# Substitutions in an antibody Fv modelled against CsgC

The target was the curli assembly protein CsgC from Alcaligenaceae, possibly just one domain of it, and the binder was an antibody Fv.

Target sequence: MITADSDIQAWLEAASRAQPSLIVPYVRSGHQATLRYRVEASKEGRSGKSVLKQGGSVTIYPGQAVNLGTMSLTREAGDVCSVVLSLYEKEKIVGNYRFDCPQISRGD

Starting Fv: VH: DVQLVESGGGLVQPGGSLRLSCTVSGISVSNNLMTWVRQAPGKGLEYIGYIDKYGETDYADSVKGRFTISKDTSKNTVYLQMNSLRAEDTAVYYCARLVEALLGLDLWGQGTLVTVSS VL: DIQMTQSPSTLSASVGDRVTITCQSSQNVGDDYGISWYQQKPGKAPKLLIYWASELKSGVPSRFSGSGSGTEFTLTISSLQPDDFATYYCAGADFDYRVTFGQGTKLEIK

Backbone model:
């Protein structure tokens, strides 16, 4: 794990019962930045491995959280699921974050 | 210092097979997306395909079904297995790294020549 | 698939000239599609000059620049140097890692 610039924070939106398969990465910066990003969401379980990939660019204004797009990855019980977010400014890595996929409590 | 070195080129008859190697130093093939690109004599560049860090591959239509990309991470080496070779496969074959953040091929080997001729 | 059409095929120029090479994509592309430019000298591997249409690769002289969006992209050399006589290729790539090269532009000394 790379220690990110203390000025940049990243997270995943909390899981929602309405759309339990969504993965929505967010980023915030204390300074204005134009970043390129790459998101890889992957799961591995009994059915094998699945990988989704997205990327693009975003301009971040100080203090505002920015949505990096939405991915949908359906998961089954027992799956190992993770998300890797990479942030670049030109050729420089300015953030590399690993998350577990969002989890929800299912009503029994 | 990063270096990509192709080897295994040579003369082969139509219908034959040949395996190219790309030996890599300075970066790990297990953490990088590696590609093959070819260039027929006097012609332009043609993308062949890739192998990603998960071992997933894809290929250009012109070689799909005949060529297979693989890797041996213990030897830090990428391979191009070429089967059912045709005269139009005659080219210099380059391995190159695709940097996902740049969508660009930032590191290239010097190439190895494959000649397909009777 | 997206095709890249490059023009001109051959360009003659003198040291000190400003030159422009054009690359057109077969369909409109957005910021999830990468346009790159490569320089290749005879007997050598290509060298990456520009990525994401306009970003200069580290170590590449600042006389090289790229621009464009949508369907039309250009590589400009602001003051041609002797070392710049080479063949230039544009390429497009997406996050499925499909790469398509233009056919090349040979830049020759006049």
């Amino acid at each position: 794990m790379i220690t990110a610039d203390s000025d940049i924070q990243a997270w995943l939106e909390a899981a929602s019962r309405a759309q339990p398969s969504l993965i929505v990465p967010y980023v915030r910066s204390g300074h204005q930045a134009t970043l390129r990003y790459r998101v890889e969401a992957s799961k591995e379980g009994r059915s094998g491995k699945s990988v989704l990939k997205q990327g693009g660019s975003v301009t971040i204004y100080p203090g505002q959280a920015v949505n990096l797009g939405t991915m949908s990855l359906t998961r089954e019980a027992g799956d190992v699921c993770s998300v890797v977010l990479s942030l670049y400014e030109k050729e420089k890595i300015v953030g590399n974050y690993r998350f577990d996929c969002p989890q929800i409590s299912r009503g029994d | 210092d990063v270096q990509l070195v192709e080897s295994g080129g040579g003369l082969v008859q139509p219908g034959g097979s040949l395996r190219l190697s790309c030996t890599v130093s300075g970066i790990s093939v297990s953490n990088n997306l590696m590609t093959w690109v070819r260039q027929a004599p006097g012609k332009g560049l043609e993308y062949i395909g890739y192998i990603d860090k998960y071992g997933e591959t894809d290929y250009a239509d012109s070689v799909k079904g005949r060529f297979t990309i693989s890797k041996d991470t213990s030897k830090n080496t990428v391979y191009l297995q070429m089967n059912s070779l045709r005269a139009e496969d005659t080219a210099v074959y380059y391995c190159a790294r695709l940097v996902e953040a740049l969508l660009g091929l930032d590191l290239w080997g010097q190439g190895t020549l494959v000649t397909v001729s009777s | 698939d997206i095709q890249m059409t490059q023009s001109p095929s051959t360009l003659s120029a003198s040291v000190g000239d400003r030159v422009t090479i054009t690359c057109q994509s077969s369909q409109n592309v957005g910021d999830d599609y990468g346009i790159s430019w490569y320089q290749q000298k005879p007997g050598k591997a290509p060298k990456l000059l520009i990525y994401w249409a306009s970003e200069l690769k580290s170590g590449v002289p600042s006389r090289f620049s790229g621009s464009g969006s949508g369907t039309e992209f250009t590589l400009t050399i602001s003051s041609l140097q002797p070392d710049d006589f080479a063949t230039y290729y544009c390429a497009g790539a997406d996050f499925d890692y499909r790469v398509t090269f233009g056919q090349g532009t040979k830049l020759e000394i006049k």

The site lay mostly on β-strands, including target R36, R38, E40, V51, K53, G55 and Y88, with K90 and E91 in a loop. Numbering is sequential along each chain, not an antibody scheme.

All structures and outcomes here were computed, and none came from an assay. A script chose the substitutions, and each trial was compared with the parent, meaning the best design up to that point.

## Trial 1: VL S58R

For VL S58R, the predicted call was no real difference. In CDR-L2, the serine hydrogen-bonded to target E91 through both backbone and side chain. Arginine kept the backbone bond and formed a salt bridge, apparently an even trade, so the parent stayed.

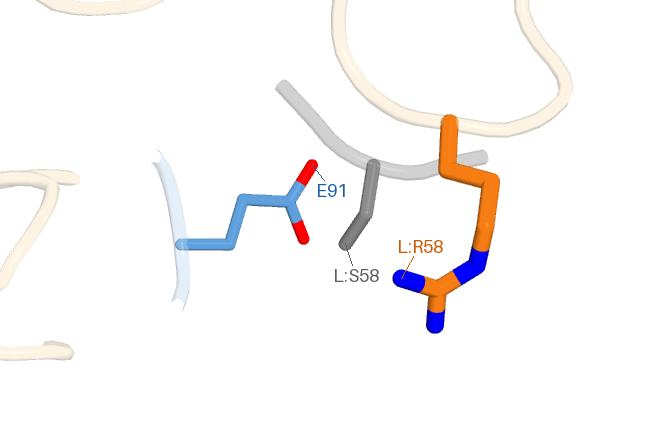
VL S58R beside target E91, with the old side chain in gray, the new one in orange and the target's residues in blue. Dashes in these pictures mark polar contacts in a single prediction; only those that persist from model to model count as bonds in the text.

## Trial 2: VH L102R

VH L102R against the parent gave a large advantage in predicted binding to the parent. This CDR-H3 leucine had rested against target E91. Arginine might seem a natural partner for glutamate, but the variant could not be placed reliably. Its length, or the nearby target K90 and K92, may have counted against it.

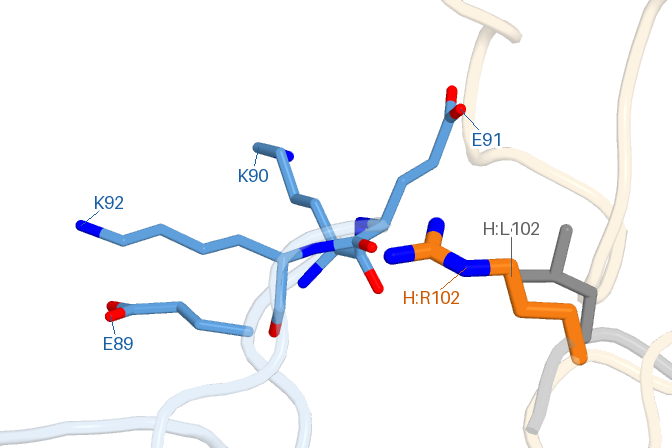
VH L102R laid onto the parent's pose, near target K90, E91 and K92.

## Trial 3: VH E100G + VL D31P

Predicted affinity after VH E100G + VL D31P stood far below the parent's. VH E100 had lain against target R38 and formed a salt bridge with it, while VL D31 in CDR-L1 only grazed target G56. No dependable complex emerged. Glycine may have loosened CDR-H3, or proline distorted CDR-L1, but neither was tested alone.

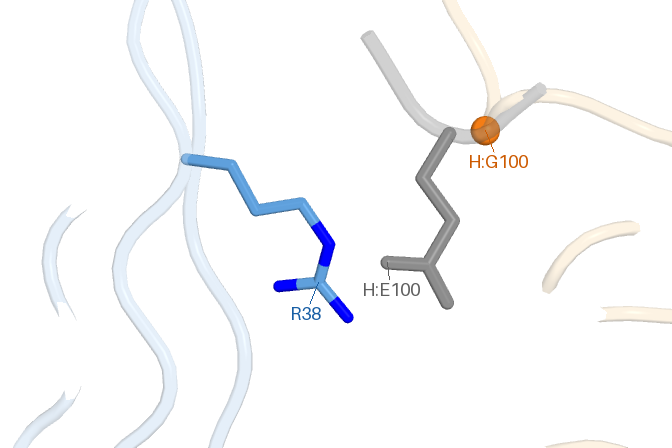
VH E100G laid onto the parent's pose, beside target R38.

## Trial 4: VL D31G + VL K57N

Given VL D31G + VL K57N, the Fv was expected to bind much worse. VL D31 had little contact to lose, whereas VL K57 in CDR-L2 leaned on target E91 and paired with its charge. Shorter, neutral asparagine cannot make that salt bridge. This could explain the uncertain docking, although the glycine may have contributed.

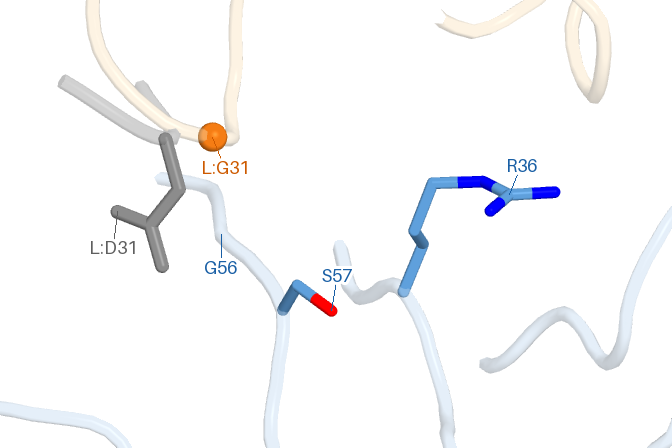
VL D31G near target R36, G56 and S57.

## Trial 5: VL Y51L + VL L56V + VL Y97V

VL Y51L + VL L56V + VL Y97V left predicted affinity about as it was. Framework residue VL Y51 had packed against target E91, which leucine only brushed. Valine at VL 56 lost a faint contact with the same glutamate, and valine at VL 97 lost the hydrogen bond to target R38.

The Fv also shifted. VL K57 and VL F95 lost packing on target E91 and R38 respectively, but VH E56 formed a salt bridge with target K53, and VH V99 and L102 settled against target Y88. Gains seem to have offset losses, and the parent was kept.

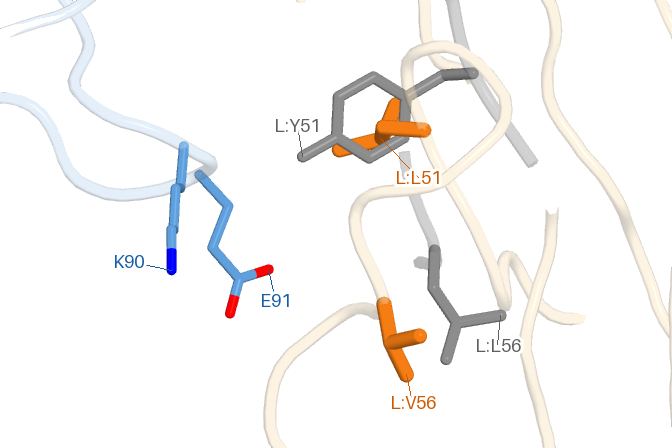
VL Y51L + VL L56V near target K90 and E91.

## Trial 6: VH A101Q + VL Y51R + VL W52S

The computed call on VH A101Q + VL Y51R + VL W52S was far worse binding. The original residues had packed against target Y88, E91 and R36, respectively. Enlarging the alanine while removing both aromatic rings probably spoiled the fit, but with no trustworthy pose the blame could not be divided.

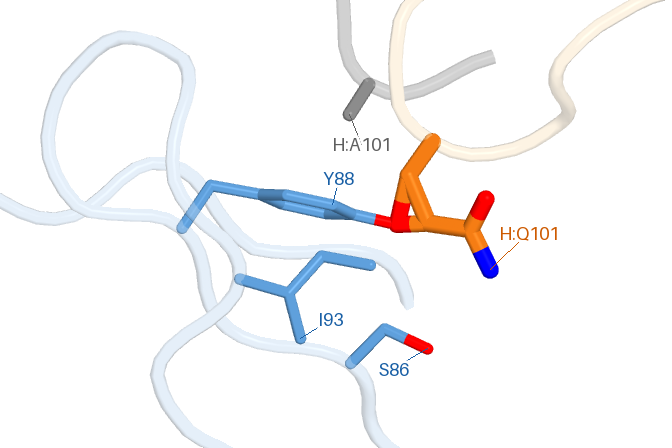
VH A101Q near target S86, Y88 and I93.

## Trial 7: VH L102D + VL Y51I

With VH L102D + VL Y51I, the predicted advantage went to the parent by a wide margin. Both original side chains had contacted target E91, and the variant found no convincing placement. Aspartate would put like charges together there, a plausible cause, though the isoleucine's share was unknown.

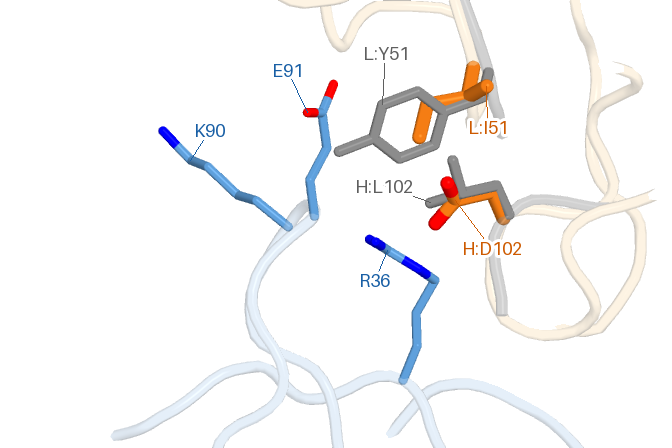
VH L102D + VL Y51I near target R36, K90 and E91.

## Trial 8: VL Y97D

Predicted affinity after VL Y97D stood far above the parent's. The CDR-L3 tyrosine had hydrogen-bonded to target R38, whereas aspartate formed salt bridges with both R38 and K53. These basic side chains project from neighbouring strands, and a compact acid between them likely satisfied both at once.

VL D31 also came to rest on target G56 and hydrogen-bonded to the backbone of target S57. This variant became the parent.

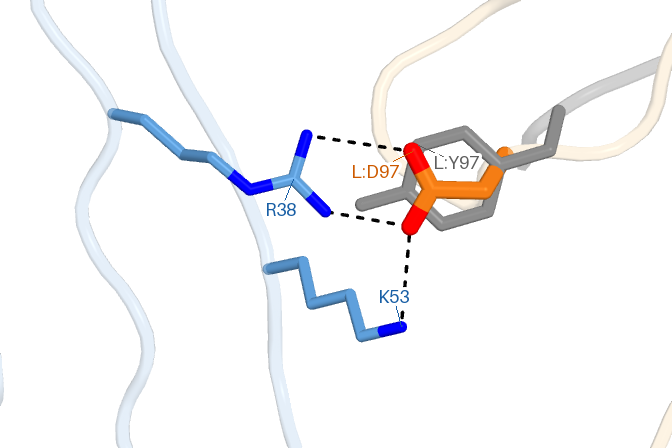
VL Y97D with target R38 and K53.

## Trial 9: VH Y50A + VL Y51D

With VH Y50A + VL Y51D, the Fv was expected to bind much less well. VH Y50 in CDR-H2 had just reached target K53, and VL Y51 now lay against target K90 and E91. Neither replacement held a contact.

VL D31 lost its hydrogen bonds to target S57 and VL K57 its packing on E91, although VH E100 gained a hydrogen bond to target Y88. Lost ring surface and an acid near E91 were both plausible causes.

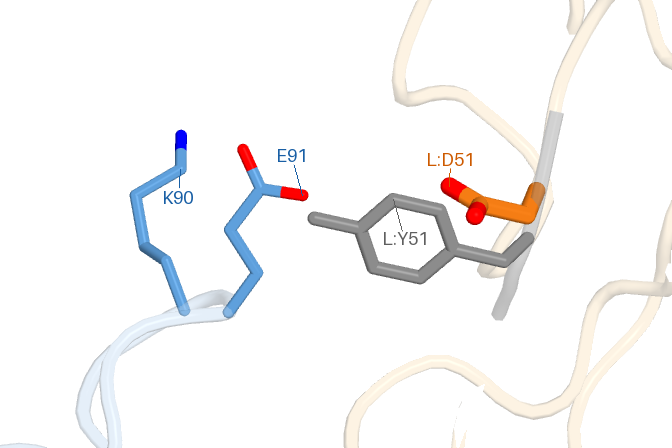
VL Y51D near target K90 and E91.

## Trial 10: VH Y54R + VH L103I

VH Y54R + VH L103I sharply weakened predicted affinity. In this parent, VH Y54 of CDR-H2 packed against target E40 and V51, hydrogen-bonded to E40, and made a backbone hydrogen bond to target K49. Arginine stayed on V51 and made a salt bridge to E40, but brought its positive charge close to target K53. The salt bridges from VH D52 to target K53 and from VH K53 to target E40 both disappeared.

VH 103 went from skimming target R38 to packing on Y88 and E91, while VH L102 lost its packing on E91. VH E100 and VL Y51 gained contacts, but the disturbed charge network may have mattered more.

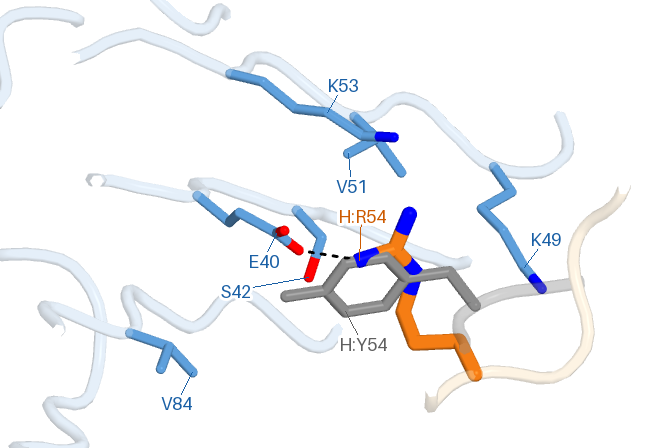
VH Y54R among target E40, K49, V51 and K53.

## Trial 11: VL F95Y

For VL F95Y, the predicted call was essentially no difference. Either ring at this CDR-L3 position lay across target R38, Q54 and G55, where glycine's lack of a side chain leaves room for a flat aromatic. The added hydroxyl found no evident partner, and the parent was retained.

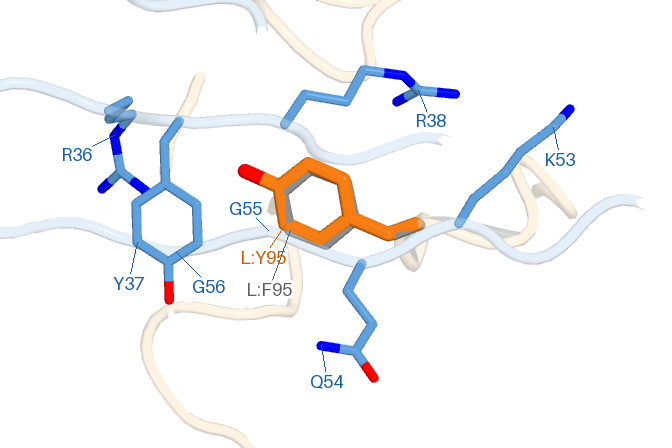
VL F95Y against target R38, Q54 and G55.

## Trial 12: VH A101P

VH A101P against the parent left the parent far ahead in modelled binding. The alanine had sat against target Y88, and the proline variant had no reliable docking. Proline removes the backbone NH, restricts the loop and adds bulk, any of which might have upset a close fit.

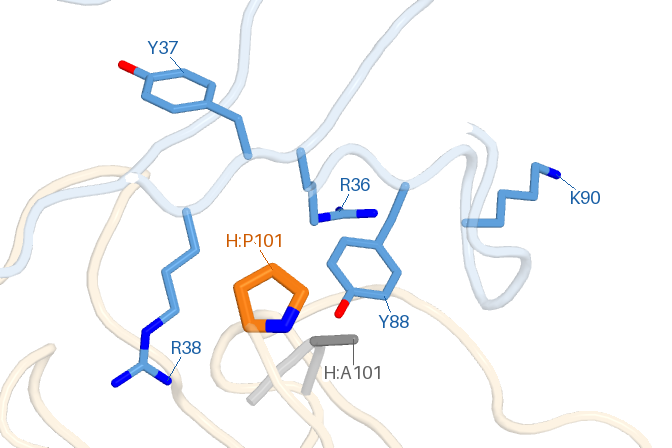
VH A101P near target R38, Y88 and K90.

## Trial 13: VH Y54G + VH L103I

Expected affinity after VH Y54G + VH L103I fell well below the parent's, and the complex could not be modelled with confidence. Glycine removed the side chain that had covered target E40 and V51, while VH L103 had only skimmed target R38. Losing the tyrosine was the likelier cause, but L103I was also present in trial 10 and could not be cleared.

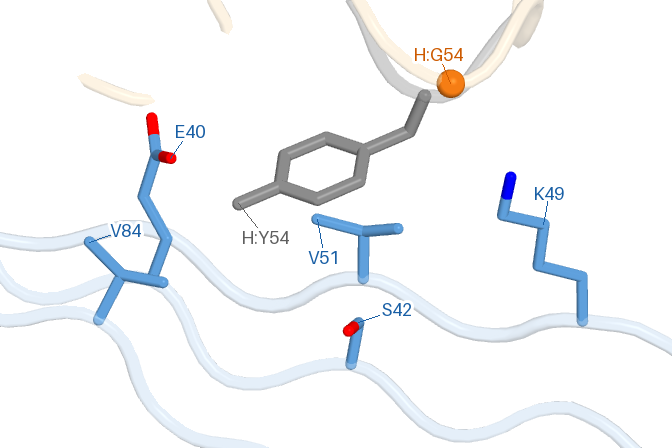
VH Y54G laid onto the parent's pose, near target E40, K49 and V51.

## Trial 14: VL F95H + VL D97Y

Given VL F95H + VL D97Y, the Fv was predicted to bind far worse. Restoring tyrosine removed the acid bridging target R38 and K53, and histidine offered a smaller, more polar ring to target R38, Q54 and G55. No credible pose resulted. Trial 8 suggested that the reversal explained at least part of the loss.

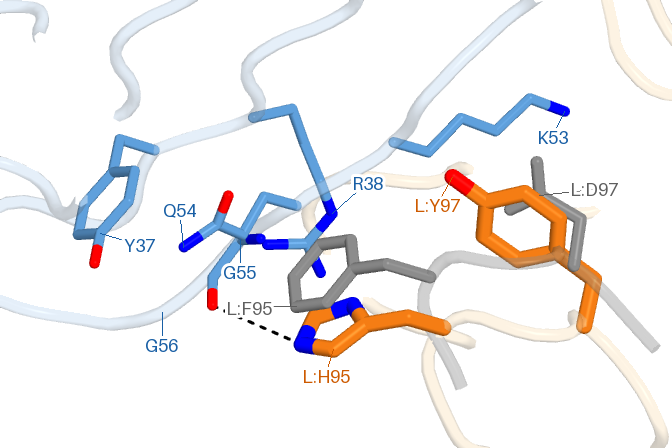
VL F95H + VL D97Y near target R38, K53, Q54 and G55.

## Trial 15: VH L33I + VH E56Q + VL F95Y

VH L33I + VH E56Q + VL F95Y improved predicted affinity. VH 33 in CDR-H1 traded a faint contact with target K53 for one with R38. VH 56 in CDR-H2 went from packing on target V51 to lightly touching V51 and K53. VL Y95 kept the phenylalanine's contacts, and VL D31 lost a hydrogen bond to target S57.

These contacts did not explain the gain. Since F95Y alone had been neutral, at least one VH substitution was presumably involved. All three were carried forward.

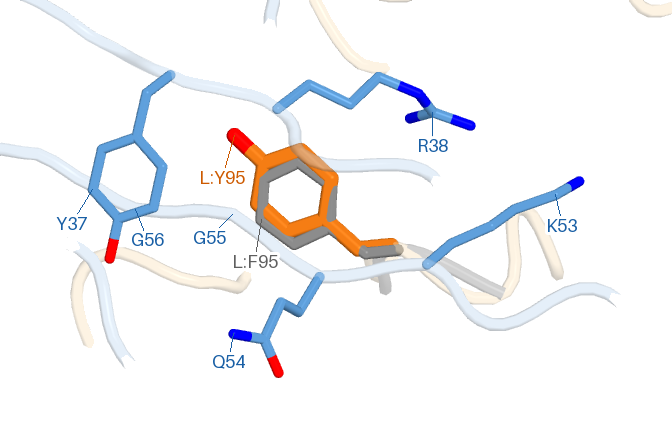
VL F95Y beside target R38, Q54 and G55.

## Trial 16: VH L102P

The computed call on VH L102P was much worse binding. Proline hardly reached target E91, where leucine had packed. VL K57 also lost its packing and salt bridge with E91, and VL E55 its salt bridge with target K90.

A salt bridge from VH E100 to target R38 and a hydrogen bond from VL Y51 to E91 appeared without making up the loss. The leucine may have helped hold this target loop against CDR-L2.

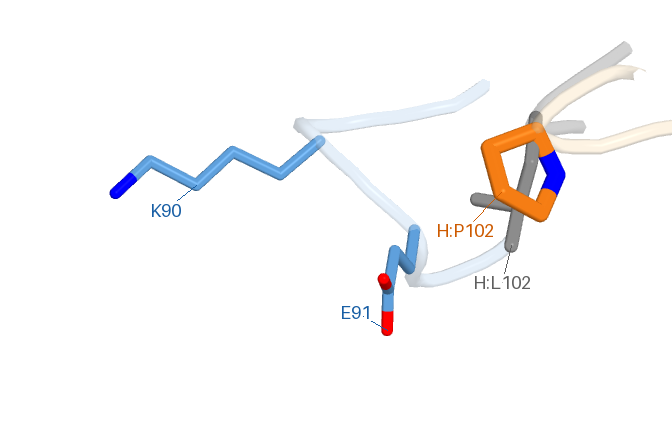
VH L102P near target K90 and E91.

## Trial 17: VL K57A + VL D97Y

VL K57A + VL D97Y against the parent gave the parent a large predicted advantage. Alanine removed the lysine that packed and paired with target E91, and tyrosine removed the charge that engaged target R38 and K53. Weakening separate parts of the interface together probably explained why no dependable placement was found.

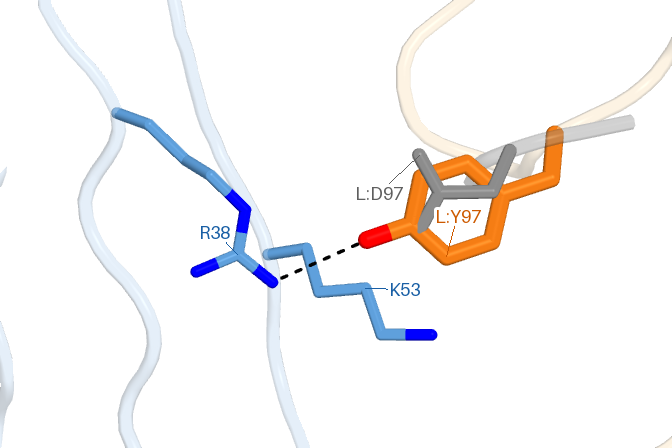
VL D97Y near target R38 and K53.

## Trial 18: VH V99S + VH E100P

Predicted affinity after VH V99S + VH E100P stood above the parent's. Neither residue at VH 99 held a target contact. In this parent, VH E100 lay against target R38 without a salt bridge and close to the like charge of target E40. Proline kept the R38 packing and also reached target Y88, while VH Y50 gained a hydrogen bond to target K53.

Relieving repulsion and stiffening CDR-H3 may both have helped, though the serine could have shaped the loop too. Both substitutions were kept.

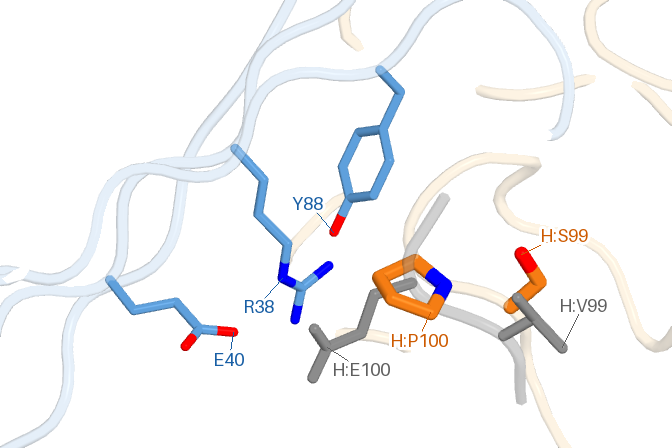
VH E100P + VH V99S near target R38, E40 and Y88.

## The resulting design

The best design overall carried VH L33I + E56Q + V99S + E100P and VL F95Y + Y97D. Its interface was modelled with confidence, and its predicted binding was far better than the starting Fv's.

Final Fv: VH: DVQLVESGGGLVQPGGSLRLSCTVSGISVSNNIMTWVRQAPGKGLEYIGYIDKYGQTDYADSVKGRFTISKDTSKNTVYLQMNSLRAEDTAVYYCARLSPALLGLDLWGQGTLVTVSS VL: DIQMTQSPSTLSASVGDRVTITCQSSQNVGDDYGISWYQQKPGKAPKLLIYWASELKSGVPSRFSGSGSGTEFTLTISSLQPDDFATYYCAGADYDDRVTFGQGTKLEIK

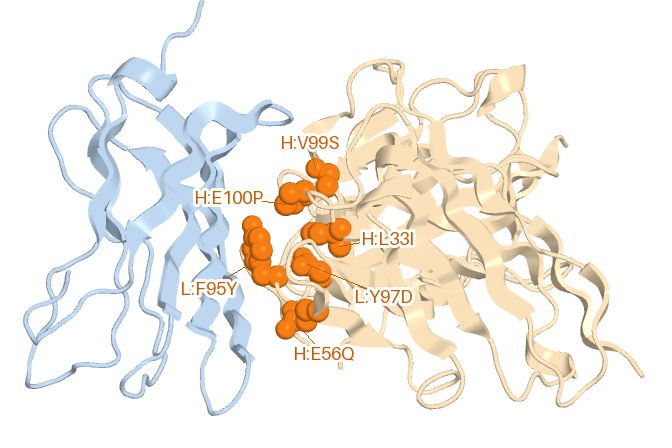
The whole final complex, with the target in pale blue, the Fv in pale orange and the side chains that differ from the start as orange spheres.

## What this target wants from a binder

The predictions most clearly favored a short acid at VL 97, between target R38 and K53. Next to it, phenylalanine or tyrosine at VL 95 covered target R38, Q54 and G55, while VL W52 and D31 engaged target R36. In CDR-H2, the favored arrangement had VH Y54 over target E40 and V51, VH K53 paired with target E40, and VH D52 and Y50 engaging target K53.

In CDR-H3, the models favored compact, nonpolar side chains: proline at VH 100 (tested with serine at 99) and alanine at VH 101 against target Y88, and leucine at VH 102 against target E91. The target's K90–E91 loop was also held by complementary charges from VL E55 and K57, with VL Y51 packing alongside and serine or arginine acceptable at VL 58.

The predictions argued against proline at VH 101 or 102, arginine at VH 102, and giving up the acid at VL 97. Variants that replaced VH Y54 or VL K57, or put a charge at VL 51, also fared poorly, though always alongside other substitutions. An added salt bridge was not enough by itself, and charges seemed to help most where their neighbours were complementary too.